# Tuning a nanobody against a DUF4290 protein

The target is a DUF4290 domain-containing protein from the Bacteroidota/Chlorobiota group.

Target sequence: MSYDRDILDRKVGRNAQLFAQAIARLDTARARFPYLRILVCLIEKAHPEWTRPEPRPRRVARLAEKMSGGALCPEEVAAVAQARDDERSPRSNGQKVKR

Starting nanobody, numbered sequentially along its chain: QVQLQESGGGLVQPGGSLRLSCAASGSDLDISGIGWYRQAPGKQREQVATIFFDIVKNYADSVKGRFTISRDNAKNTVYLQMNSLKPEDTAVYYCNAKQRIGIGKRSHSWGQGTQVTVSS

All structures and outcomes here are computed, not measured, and real binding may differ.

## Round 1

Q: Where does the F52Y, Y59L, G104V binder land relative to the reference, the best design so far (here, the starting one)?

A: Far below it in predicted binding. In CDR2, Y52 keeps phenylalanine's contacts with target E75, E76 and A79, while L59 gives up a faint touch on target Q95. In CDR3, V104 loses glycine's backbone hydrogen bond to target A71, and binder R106 loses its salt bridge to target E65. A branched side chain may distort this loop, though no mutation is tested alone.

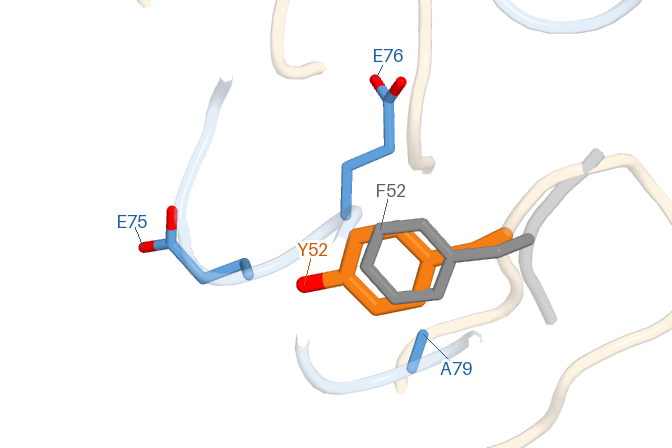
F52Y beside target E75, E76 and A79, with the old side chain gray, the new one orange and target residues blue. Here and below, any dashes link polar atoms that lie close in one sampled model; a bond that most other predictions lack is treated as absent in the text.

## Round 2

Q: Is the D30Y, I55W, Y59T variant a weaker or stronger partner for the target?

A: Much weaker, the prediction suggests, and it cannot be placed reliably. In the reference, D30 in CDR1 touches target T28, hydrogen-bonds to the backbone of target A29 and forms a salt bridge with target R32. Tyrosine lacks the charge for that bridge, and tryptophan may be too bulky where binder I55 meets target F33.

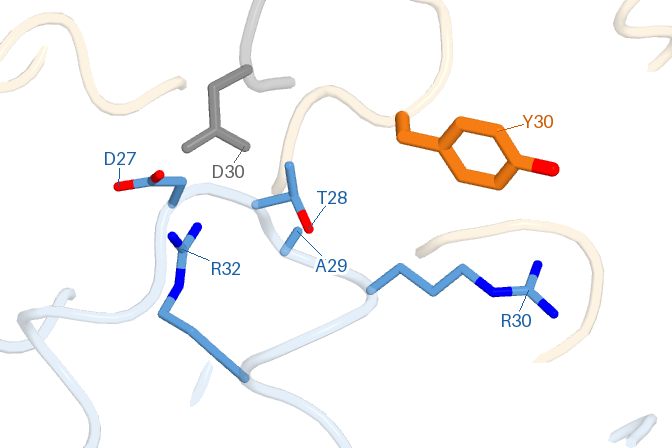
D30Y near target T28, A29 and R32, with the variant laid onto the earlier design's pose.

## Round 3

Q: So if I introduce I55V and R106Y, does predicted binding go down?

A: No, it holds about steady. The smaller V55 still reaches target F33. Y106 in CDR3 trades the salt bridge with target E65 for hydrogen bonds to the target backbone at A71 and C73, and lies against L72 and C73. These contacts may offset the lost charge pair. Neither mutation is kept.

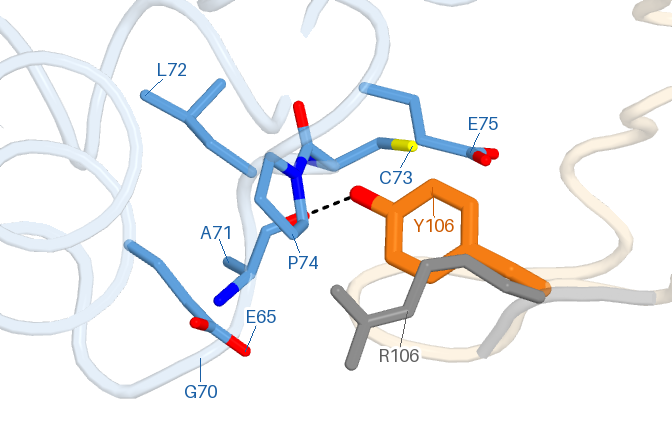
R106Y with target E65, A71, L72 and C73.

## Round 4

Q: Do Y59F and R106K leave the binder's predicted affinity intact?

A: No, it drops. K106 preserves the bridge to target E65 and the contact with C73, but no longer touches P74. F59 makes no lasting contact. Binder V56 also leaves target F33, and binder H108 loses its hydrogen bond to target E75. These small losses may add up, even though both mutations are conservative.

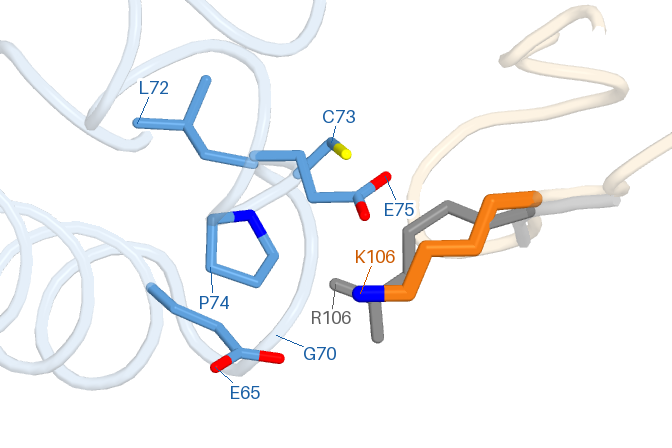
R106K with target E65, C73 and P74.

## Round 5

Q: Where does the F53Y, Y59N, G104M variant land relative to the reference?

A: Far below it in the prediction, with no dependable binding position. The reference's F53, in CDR2, nestles among target A29, F33, L36, E76 and V80. That mostly hydrophobic pocket may resist an added hydroxyl, while methionine may hinder the backbone pairing at binder position 104.

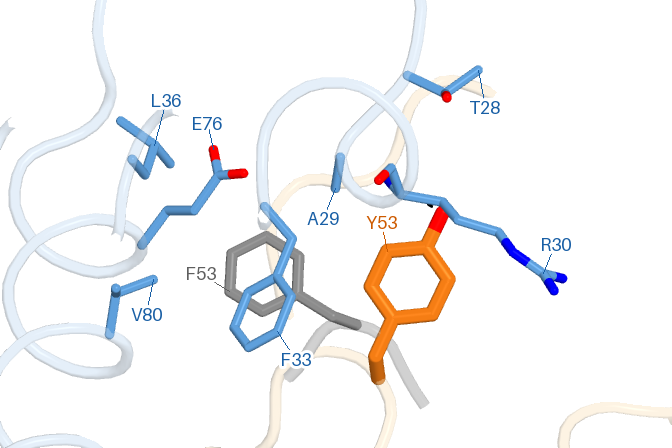
F53Y among target A29, F33, L36, E76 and V80.

## Round 6

Q: Do V56N and I103S make the binder a weaker or stronger partner?

A: Much weaker, by prediction, and its placement becomes uncertain. V56 in CDR2 had rested against target F33 and A79, and I103 in CDR3 against target R25 and A71. Both become polar, which probably leaves them less able to cover nonpolar surface.

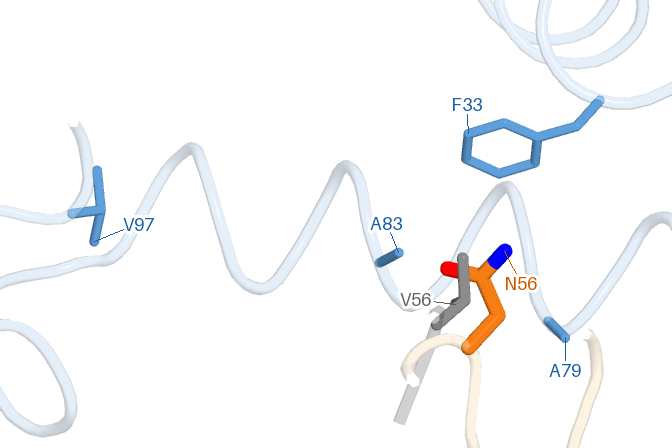
V56N near target F33, A79 and A83.

## Round 7

Q: If I introduce F52S and R106F, is binding expected to go down?

A: Yes, sharply, and no trustworthy complex emerges. Serine removes the ring that covered target E75, E76 and A79. Phenylalanine at binder position 106 can supply neither arginine's salt bridge nor tyrosine's side-chain hydrogen bonds. Either loss could matter.

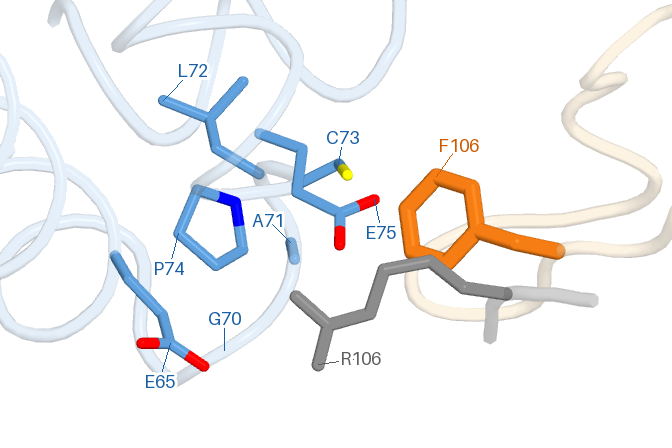
R106F near target E65, C73 and P74.

## Round 8

Q: Does predicted affinity stay intact with D30S, N58H and G104Y?

A: No, it falls steeply, and the binder shifts. S30 holds none of aspartate's contacts. H58 meets target A78 and A79 instead of Q82, and Y104 leans on target G69 and A71 without the backbone hydrogen bond. Binder Y37 and K98 gain polar bonds to target E75, but these apparently cannot compensate as binder S32 leaves target E76 and binder F53 leaves target L36.

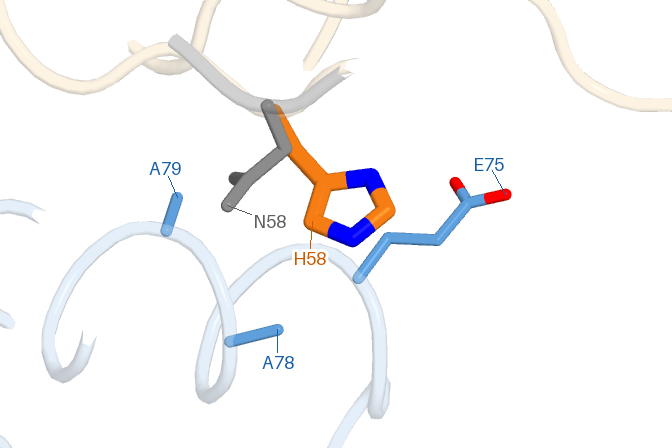
N58H near target E75, A78 and A79, with the old binder laid onto the new pose.

## Round 9

Q: Where do D30R and S32V put the design relative to the reference?

A: Far below it in computed binding, with no convincing fit. Both mutations alter polar contacts in CDR1. The first puts a positive charge where the binder faced target R32, plausibly turning attraction into repulsion. The second removes the hydroxyl available to bond with target E76.

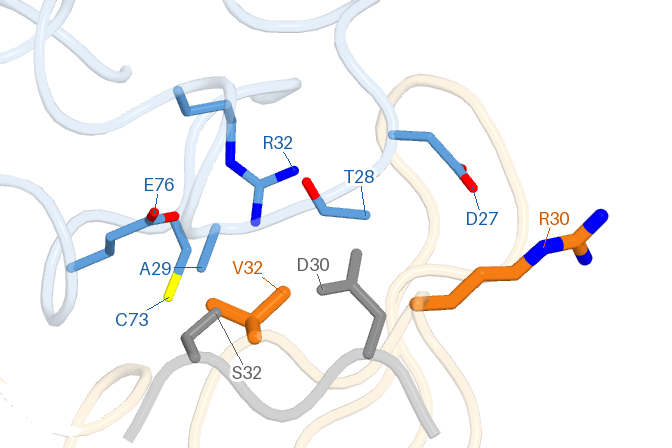
S32V and D30R near target T28, A29, R32 and E76.

## Round 10

Q: Is the F52Y, I55E, R100I variant a weaker or stronger partner?

A: Far weaker, it is predicted, and where it sits is unresolved. R100 in CDR3 had hydrogen-bonded to the target backbone at A24 and L26 and lain against target R32 despite their like charges. Isoleucine's side chain cannot donate such bonds. Binder E55 also brings a charge to a hydrophobic contact with target F33, so F52Y need not be responsible.

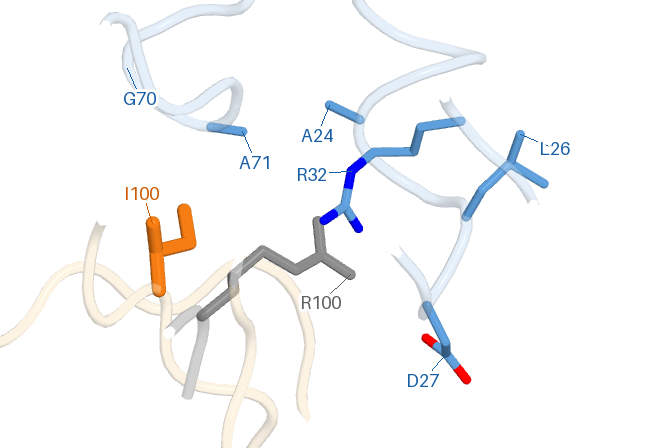
R100I near target A24, L26 and R32.

## Round 11

Q: So if I introduce F53Y and R106F, does modelled binding go down?

A: Yes, by a wide margin, and the binder moves. Y53 gains a hydrogen bond to target E76 but loses touch with L36, while F106 retains only target C73. Binder K98 gains a salt bridge to target E75, but binder S32 and H108 lose their hydrogen bonds to target E76 and E75. The new hydroxyl may draw the ring out of its pocket, though R106F could share the blame.

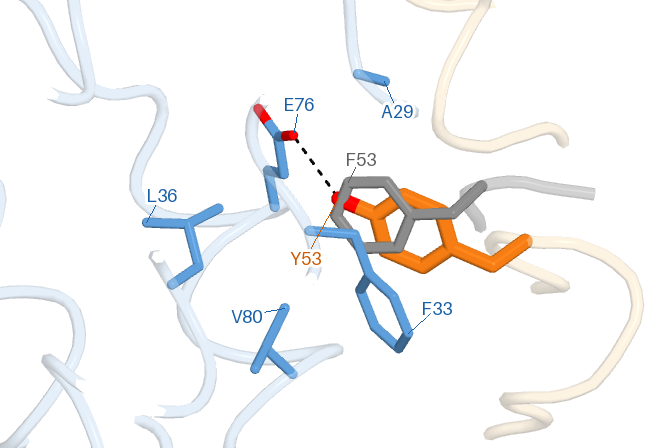
F53Y among target A29, F33, L36, E76 and V80.

## Round 12

Q: Do V56I and K98L leave predicted affinity intact?

A: It actually increases. I56 keeps target F33 and reaches V80 and A83 in place of A79, so its extra carbon may fit this hydrophobic patch better. L98 in CDR3 touches target E75 as lysine did, while binder R106 switches its salt bridge from target E65 to E75. The credit cannot be divided, and both mutations enter the new reference.

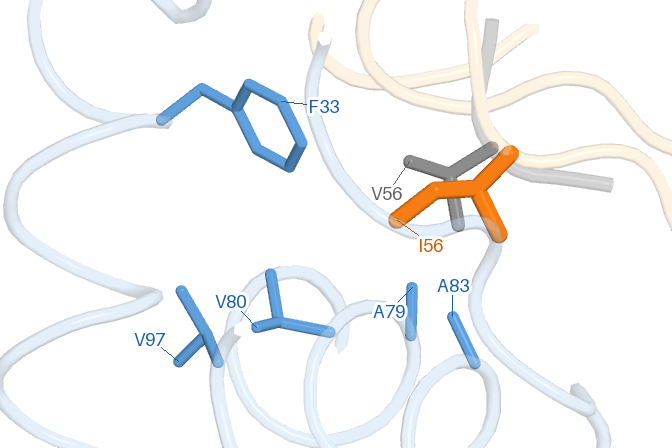
V56I with target F33, A79, V80 and A83.

## Round 13

Q: Where does the F53Y, I56Y, G104L variant land relative to the reference?

A: Far below it, according to the prediction, and without a reliable arrangement. Two tyrosines replace the hydrophobic side chains that shared target F33 and V80, possibly crowding the patch. Leucine also replaces the glycine that paired with the backbone of target A71.

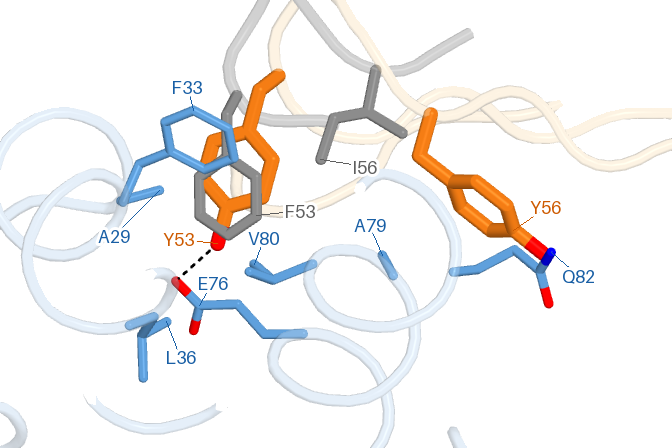
F53Y and I56Y near target F33, L36 and V80.

## Round 14

Q: Do D30W and I103V yield a weaker or stronger partner?

A: A much weaker one is expected. W30 lies against target R32 but loses the salt bridge, the hydrogen bond to A29 and the contact with T28. The shorter V103 no longer holds target R25 or A71, and binder R100 loses its bond to target L26. A large ring seems a poor substitute for aspartate's polar bonds, though the shortened CDR3 side chain may also contribute.

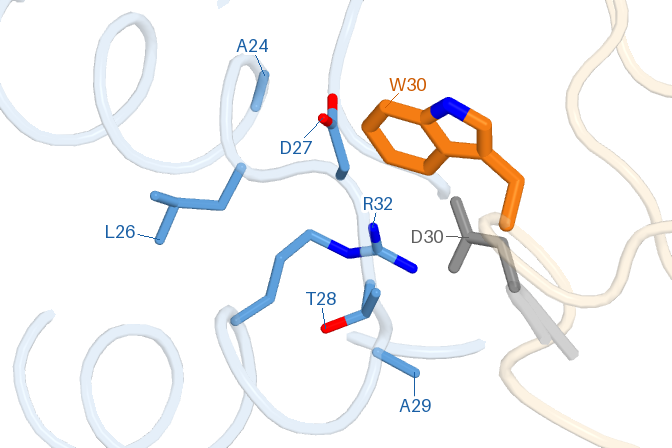
D30W near target T28, A29 and R32.

## Round 15

Q: If I introduce L29F, F52Y and R106Y, does predicted binding go down?

A: No, it goes up. In CDR1, F29 reaches target D27 and T28, where leucine made no lasting contact. Y52 still covers target E75 and A79 and adds a hydrogen bond to E75. Y106 gives up the salt bridge to target E75 and settles against C73 and E76, while binder I103 lets go of target A71.

F52Y and R106Y both appeared earlier without a gain, so the benefit may come from F29 or from the combination. All three mutations join the reference.

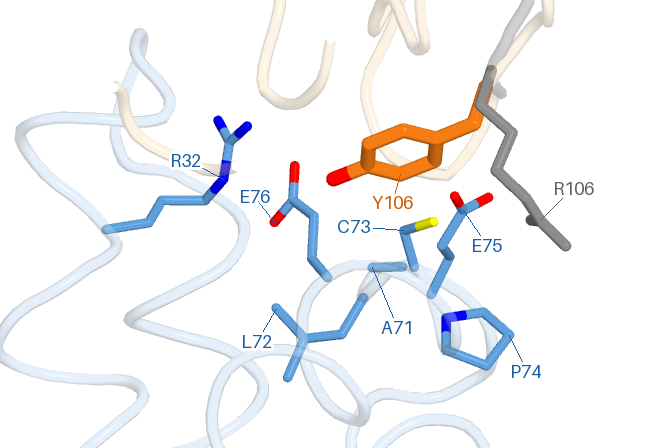
R106Y with target C73, P74, E75 and E76.

## Round 16

Q: Do Y52N, I55M and Y106I leave computed affinity intact?

A: No, it plunges, and the binder finds no credible position. Asparagine and isoleucine remove the rings that covered target E75 and A79, and C73 and E76, respectively. Methionine adds flexibility at the contact with target F33. The lost aromatic surface is a plausible cause, but it is not isolated.

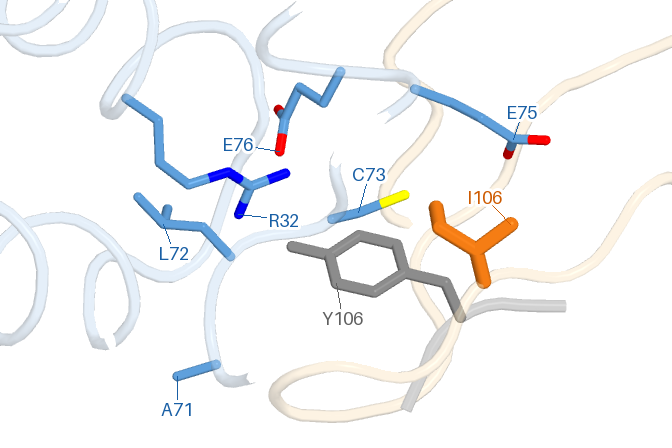
Y106I near target C73, E75 and E76.

## Round 17

Q: Where does the F29L, I55N, I56T variant land relative to the reference?

A: Far below it in predicted binding. Binder L29 loses target D27 and T28, N55 leaves target F33, and T56 only grazes target A79 and A83. Binder D54 now touches target F33, but binder Y52 loses target E75 and binder F53 loses target L36. Polar side chains again seem ill suited to this patch.

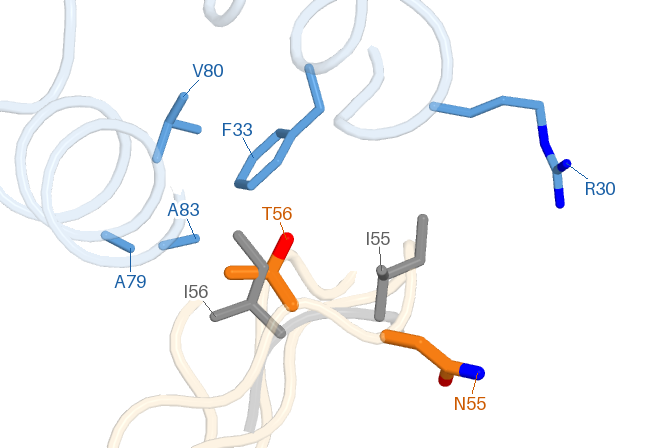
I56T and I55N near target F33, A79, V80 and A83.

## What this target wants

The best design comes from round 15. It carries L29F, F52Y, V56I, K98L and R106Y, has a confidently modelled interface, and is predicted to bind far better than the starting nanobody.

Final sequence: QVQLQESGGGLVQPGGSLRLSCAASGSDFDISGIGWYRQAPGKQREQVATIYFDIIKNYADSVKGRFTISRDNAKNTVYLQMNSLKPEDTAVYYCNALQRIGIGKYSHSWGQGTQVTVSS

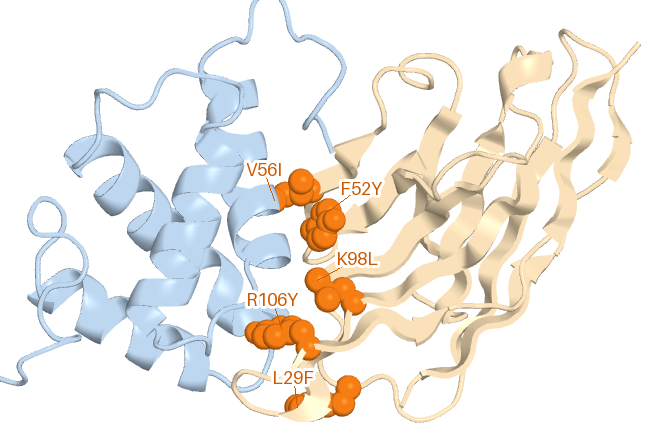
The final complex, with the target pale blue, the binder pale orange and side chains that differ from the start as orange spheres.

Because mutations always came in groups, preferences at single positions are inferences. The predictions favor a hydrophobic CDR2 against the target's helical patch around F33, L36 and V80: phenylalanine at binder position 53, isoleucine or valine at 55, and isoleucine at 56.

Around that patch, they favor keeping the binder's polar bonds: D30 with target R32 and A29, S32 with target E76, R100 with the target backbone at A24 and L26, G104 with that of A71, and H108 with target E75. They also favor binder F29 against target D27 and T28, I103 against target R25, and L98, Y52 and Y106 along the target's stretch from C73 to A79.

The predictions disfavor variants with polar or bulky residues at binder positions 55 and 56, tyrosine at 53, or small polar residues at 52. Every variant that replaced binder D30, Y59 or G104 also fared worse, although Y59's faint contact does little to explain why.